Client: My target is a DUF2971 domain-containing protein from Aeromonas, possibly just one domain of it. Its sequence is MMDVDNDKQFFRYKYIPFGVDKLSLNIITKGTIKFTCPLDFNDPFDCQPLVSTDLLHETRGFKKAELLLLEQNYNYFELKLKRDEIISKLKRRIKSGDFISELLKGVGVLSLSRQYDNALMWSHYADYHKGFVVGFRYSKPEDLQEYVEDPIAESLIPYKVEYSKDKPVYTLSSNDFDMSVLLTKDDIWKYEAEERAFTCGEKPGIYEYDRAKRLHCVIAGAKISKDDLTLLKNAVQQASKELGRKIKFKQAKLSEKTYDLEFVDIKYKYKK

My starting design is a 65-residue minibinder: MLEELLESLYEEIQEEMEDEIEEFIEEAEEEGEPPNYSEIHFIRLKHSHPYQFAALFLQKVYKFA

Backbone model:
Amino acid sequence: MMDVDNDKQFFRYKYIPFGVDKLSLNIITKGTIKFTCPLDFNDPFDCQPLVSTDLLHETRGFKKAELLLLEQNYNYFELKLKRDEIISKLKRRIKSGDFISELLKGVGVLSLSRQYDNALMWSHYADYHKGFVVGFRYSKPEDLQEYVEDPIAESLIPYKVEYSKDKPVYTLSSNDFDMSVLLTKDDIWKYEAEERAFTCGEKPGIYEYDRAKRLHCVIAGAKISKDDLTLLKNAVQQASKELGRKIKFKQAKLSEKTYDLEFVDIKYKYKK
Amino acid sequence: MLEELLESLYEEIQEEMEDEIEEFIEEAEEEGEPPNYSEIHFIRLKHSHPYQFAALFLQKVYKFA
């Protein structure tokens, strides 16, 4: 039986293909996980807001940059022309999408789901049910308190994605970045029940996570190959030995009577 | 010059973040409640992106100047 969210803990899931080189098993064997650049997402609308440039000159970055212009030996007329030229160039880069793209290159995203049993997710993100799912455990509130001072990425702390028909509007006048840019998605994706963890001021890439705290369960896909199942079983067994506890290991099965997935335990050798 | 402005930008954003966290904790203490640590974590997250954003603007303007 799969564990359920309650007042003391909750669970979030990652759907994973094996890949040709099987390096995705490192999430189990090495405790490493990939934070993806939003530019590499499968939905080209994702993280692409409607951007207003009407108040561009009020941005914190532009105000700081005006100090550079004031240190030049421009007369009043020259300064005005240079300022207007810079604003025009910035507006063009923003309207082309180049500016947002450069910003997103500095953001890493880990996409998780509240659901382990979504057949569309298994099809889309776990290689047509041939891959696997990893379930992460979070302890309220002790877990979050421990990470309040530490780098956010390694904590894997997830934030809920909101679904909407309309893009968020981002007005470039605030000193604050609008997190809705990273946390709003088209209604068509609502079935994913997505939550996202982020890098904090760090670029996309592969990061270590607290495998001892987080790694709770592994689920083999319903169509997993015999060879891949052996690899997955060996990875789970190794991680369980290293962590000094049993990691739950299950396989998805097709229901006889409904279009649902069912989950059965896979036994493996574990010795404290 | 650019490095000095980037450092100043970083320091301003860090101060704003620490002030916001401090106020959030004080408000929770006045209500006799523990602070919601997921919200503190989110405050830290949202302040990391304003620096990246403003620094990119500053660097672009510096390049155009």

Where does it sit?

Consultant: Its second helix runs along a largely nonpolar target surface that includes F99, L103, Y159, F177 and M179. Its first helix lies beside target R60, K64 and L68. All structures and binding outcomes here are computed predictions, not measurements.

Client: Call the best design so far the template. In the second helix, binder R44 hydrogen-bonds to target V148's backbone, and F53 rests against target F99, L103, Y170 and L172. What would you anticipate from R44L with F53L?

Consultant: Essentially no change in predicted binding. L44 trades the hydrogen bond for contact with target P151, while L53 keeps the ring's partners, suggesting a smaller nonpolar side chain suffices there.

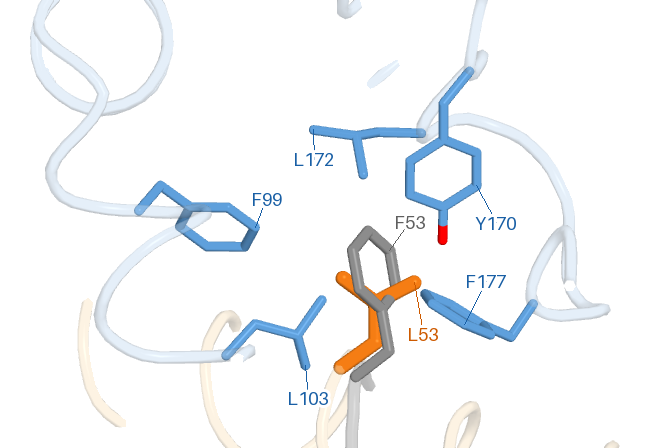
F53L beside target F99, L103, Y170 and L172, with the old side chain gray, the new one orange and target residues blue. Dashes in these pictures mark polar contacts in a single prediction; some don't hold up in repeat predictions, and the text doesn't count them.

Client: Binder H41 touches target I152 and I157 and hydrogen-bonds to S155 and Y159; binder P50 touches target F177. Would H41R with P50Q outcompete the template?

Consultant: Yes, by a large predicted margin, so this mutant becomes the template. R41 keeps target S155 and I157 and hydrogen-bonds to F198's backbone, while Q50 adds target D176. Removing a mid-helix proline may also steady the binder, but neither replacement can be credited alone.

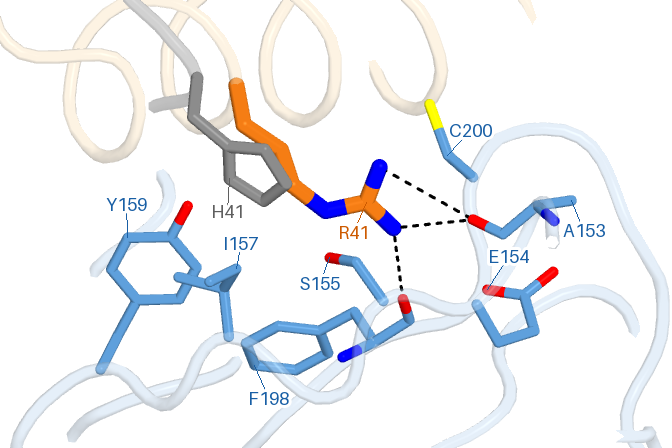
H41R near target S155, I157, Y159 and F198.

Client: Binder H49 nestles among target V107, F177, M179 and L182. Is H49Y predicted to strengthen or weaken binding?

Consultant: Neither, so H49 stays. Tyrosine meets the same residues, and the pocket apparently accepts either ring.

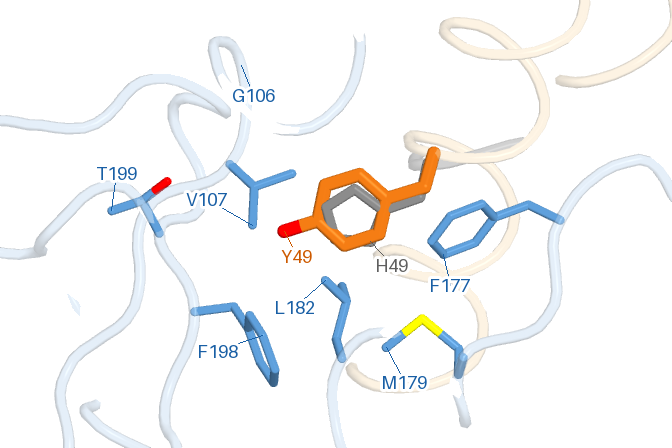
H49Y among target V107, F177, M179 and L182.

Client: In the first helix, binder E16 forms a salt bridge with target R60. Does E16S retain less affinity than the template?

Consultant: Yes, it is predicted to retain less. Serine is short and uncharged and hardly reaches the arginine, so the lost bridge is the likely cost.

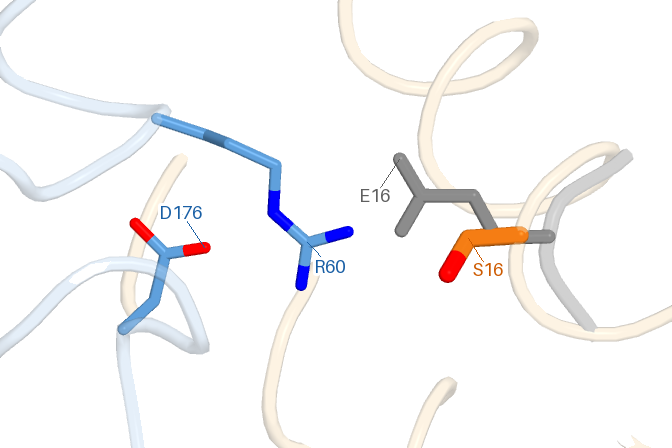
E16S near target R60 and D176.

Client: Binder L9 lies against target R60 and K64. Binder F42 touches target Y159, M179 and L183, with a backbone hydrogen bond to Y159. What would you expect from L9D with F42H?

Consultant: A large predicted decline. D9 gains a salt bridge to target K64, but H42 loses L183 and the backbone bond. Giving up nonpolar bulk at both positions probably outweighs the new charge pair.

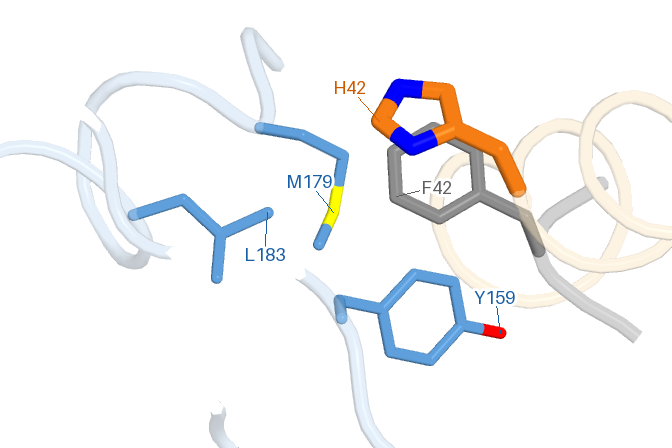
F42H beside target Y159, M179 and L183.

Client: The binder's last residue, A65, only grazes target L69 and K82. Would A65I beat the template?

Consultant: Plausibly not; they look evenly matched in the predictions, and alanine stays. Isoleucine reaches target L68, L69 and Q72, but contacts at a possibly mobile chain end may count for little.

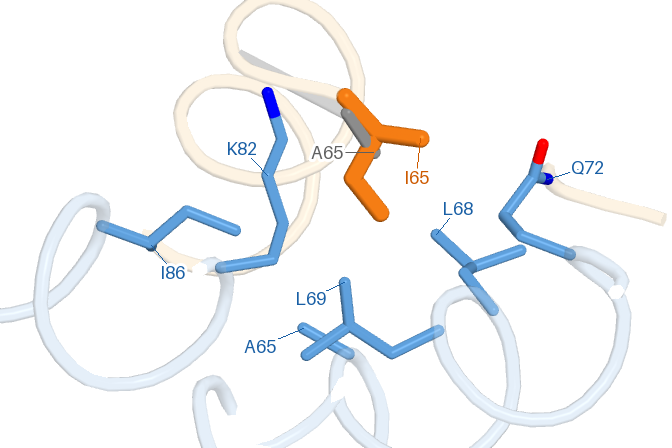
Binder A65I near target L68, L69, Q72 and K82.

Client: Binder R41 hydrogen-bonds to target S155 and F198's backbone, and binder L56 contacts target F99, E102 and L103. Does R41S with L56N strengthen or weaken binding?

Consultant: Neither; predicted binding stays about the same, as does the template. S41 touches only target I152, and N56 only F99. A new salt bridge from binder R44 to target D150 may compensate, but neither original side chain looks indispensable.

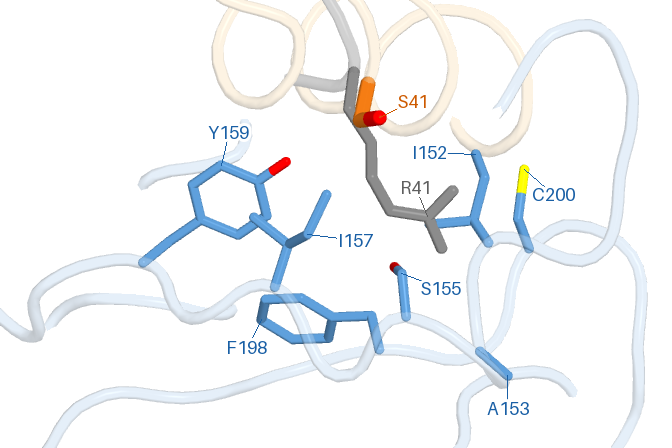
R41S near target I152, S155, I157 and F198.

Client: Back to binder E16 and its bridge to target R60. Does E16Q retain less affinity?

Consultant: Yes, less is predicted. Glutamine has similar length and still hydrogen-bonds to the arginine. Together with the serine mutant, that suggests the negative charge itself matters.

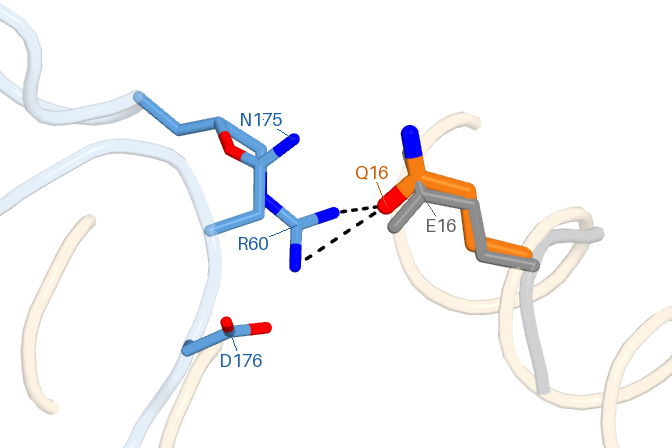
E16Q near target R60, N175 and D176.

Client: Binder L56 sits against target F99, E102 and L103. What do you anticipate from L56F?

Consultant: A decline in predicted binding. The ring keeps those partners, but nearby binder F53 loses target F99 and L172. The extra bulk may crowd its neighbor.

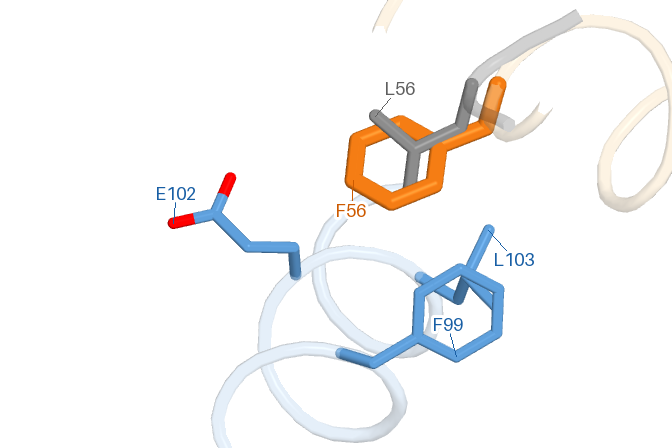
Binder L56F against target F99, E102 and L103.

Client: Binder A54, in the second helix, just brushes target G61. Would A54Q outcompete the template?

Consultant: Yes, it is predicted to, and it becomes the template. Glutamine hydrogen-bonds to target L172's backbone, and binder Q50 gains a bond to target S174's backbone. A longer polar side chain seems to reach loop backbone that alanine leaves unused.

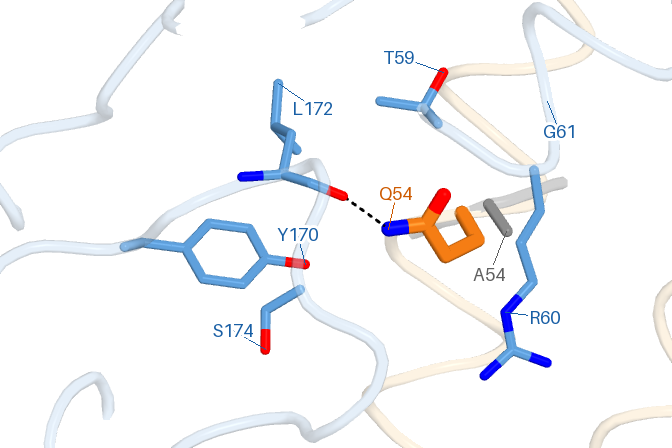
A54Q near target G61, L172 and S174.

Client: Binder S38 hydrogen-bonds through its backbone to target Y159. Is S38A predicted to strengthen or weaken binding?

Consultant: To weaken it. The backbone bond survives, although binder R41 loses a salt bridge to target E154. The contacts at position 38 don't explain the result.

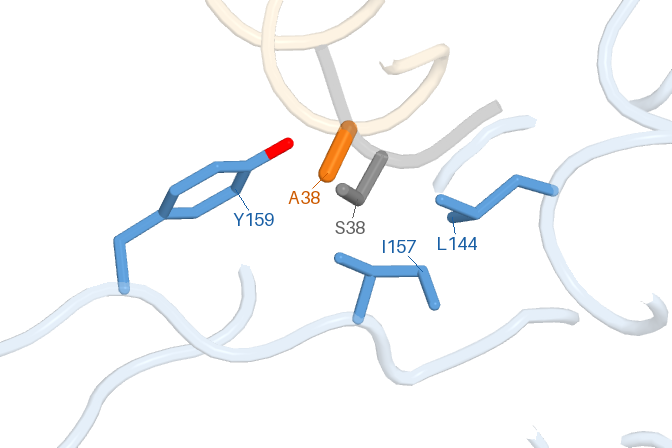
S38A near target L144, I157 and Y159.

Client: Binder E12 forms a salt bridge with target K64, and I13 scarcely meets target R60. Does E12L with I13F retain less affinity?

Consultant: Yes, the prediction is less. Both new side chains lean on target R60, but the bridge to K64 is gone. Nonpolar contact seems a poor substitute for charge pairing on this basic patch.

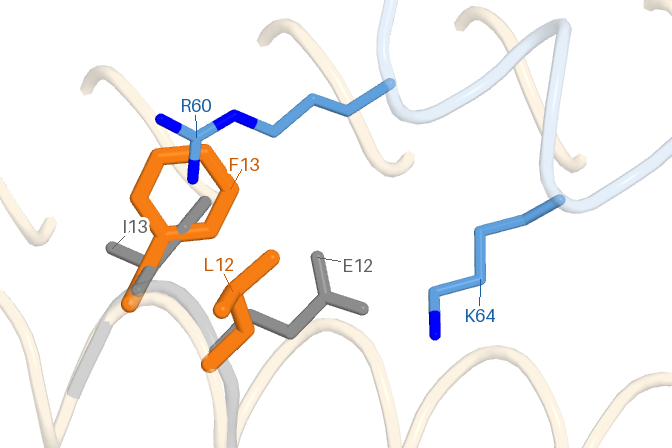
E12L and I13F beside target R60 and K64.

Client: Binder Q52 hydrogen-bonds to target G106's backbone. What would you expect from Q52N?

Consultant: A predicted decline. Asparagine, one carbon shorter, loses that bond and only skims target L103. This position probably needs more reach.

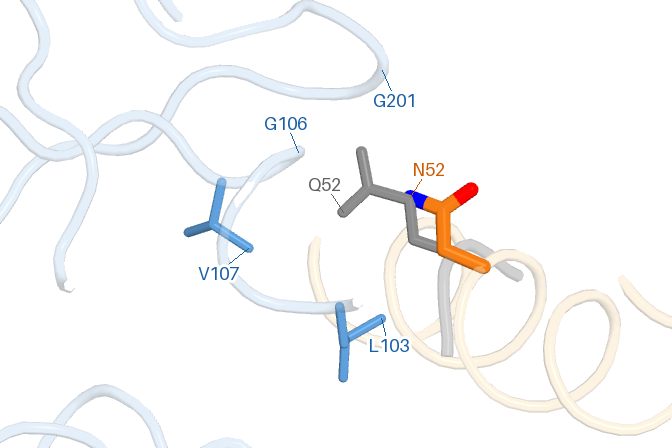
Q52N near target L103 and G106.

Client: Near the second helix's end, binder F64 rests on target I86, K89 and L90. Would F64E outcompete the template?

Consultant: No, it is predicted to lose. Glutamate forms a salt bridge with target K89 and still touches I86, but leaves L90. This patch appears to prefer nonpolar cover to a charge.

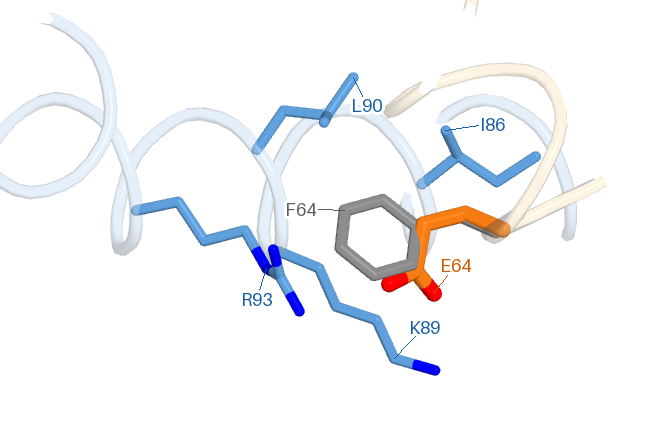
F64E beside target I86, K89 and L90.

Client: Binder Y37 touches target E142, L144, Y147 and I157, and S38 has its backbone bond to target Y159. Does Y37K with S38H strengthen or weaken binding?

Consultant: It is predicted to weaken it. H38 adds contacts, including a hydrogen bond to target P158's backbone, but K37 loses I157 and approaches target K213. Repulsion between the lysines may contribute, and binder R41 also loses its bonds to target E154 and F198.

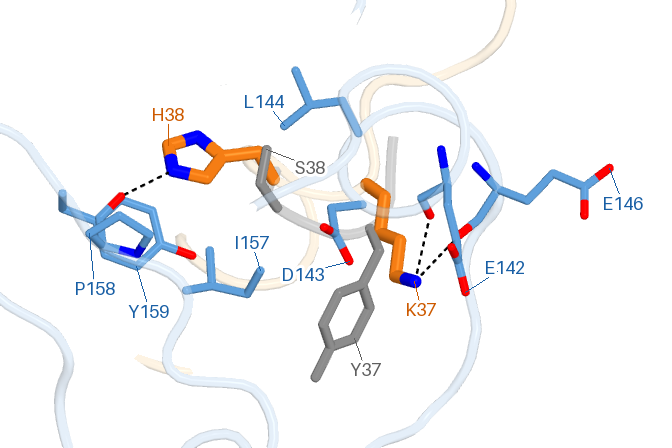
Y37K and S38H near target E142, L144, I157, P158 and Y159.

Client: Binder E16 pairs with target R60, while binder F57 sits among target L56, T59, G61, L90, F99 and L172. Does E16L with F57D retain less affinity?

Consultant: Yes, predicted affinity falls. L16 forfeits the bridge. D57 hydrogen-bonds to target T59 and G61's backbone but loses target L56, L90 and F99. A charge probably suits that greasy pocket poorly, though the change at 16 could explain the decline alone.

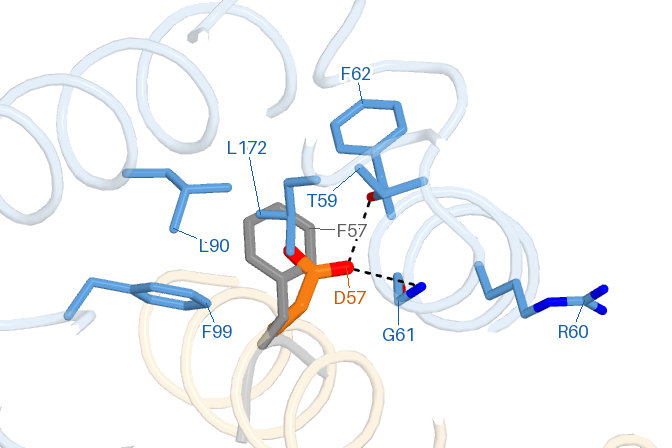
F57D among target T59, G61, L90, F99 and L172.

Client: Binder Q52 bonds to target G106's backbone, and F53 now contacts target I100, L103, Y170 and F177. What do you anticipate from Q52M with F53A?

Consultant: A predicted improvement, making this the template. M52 lies against target L103 and G106, while A53 keeps only L103. Methionine may preserve the reach asparagine lacked while adding nonpolar contact, and alanine may ease crowding, but their shares can't be separated.

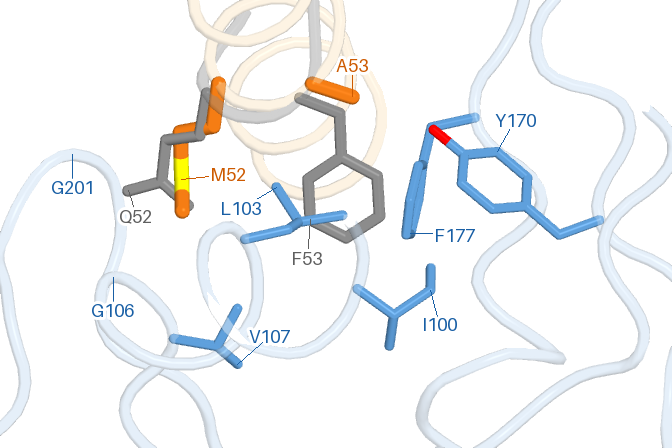
Q52M and F53A near target I100, L103, G106, Y170 and F177.

Client: Binder F42 touches target Y159, M179 and L183, and H49 occupies the pocket of target V107, F177, M179 and L182. Would F42Y with H49G outcompete the template?

Consultant: No, it is expected to lose. Y42 drops target L183, as histidine did, and G49 retains only a faint touch on F177. Glycine empties the pocket and may loosen the helix, though either replacement could be responsible.

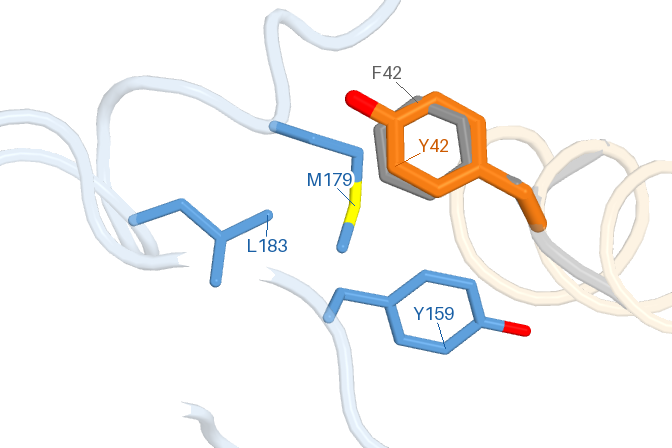
F42Y beside target Y159, M179 and L183.

Client: Which design comes out best overall?

Consultant: The one carrying H41R, P50Q, Q52M, F53A and A54Q. It is predicted to bind far better than the start, with a confidently modelled interface. Its sequence is MLEELLESLYEEIQEEMEDEIEEFIEEAEEEGEPPNYSEIRFIRLKHSHQYMAQALFLQKVYKFA

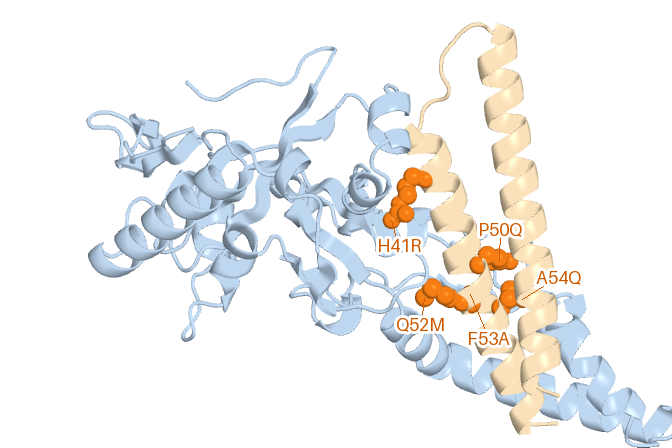
The final complex, with the target pale blue, the binder pale orange and side chains that differ from the start as orange spheres.

Client: So what does this target want from a binder?

Consultant: The predictions favor a second helix that covers the target's nonpolar patches: F42 against target Y159, M179 and L183, a ring at 49 by target F177, F57 by target L90 and F99, and F64 on target I86 and L90. Only for position 64 does a lone replacement show the cost of losing the ring.

They also favor long polar side chains that reach the target's backbone, most clearly binder Q54, with R41 and Q50 supported as a pair. Methionine at 52 with alanine at 53 suits the surface around target L103. On the first helix, they favor acids facing target R60 and K64, especially binder E16.

They disfavor neutralizing E16, shortening 52, enlarging binder L56, replacing S38 and putting charges on nonpolar patches, even where a new salt bridge or hydrogen bond forms.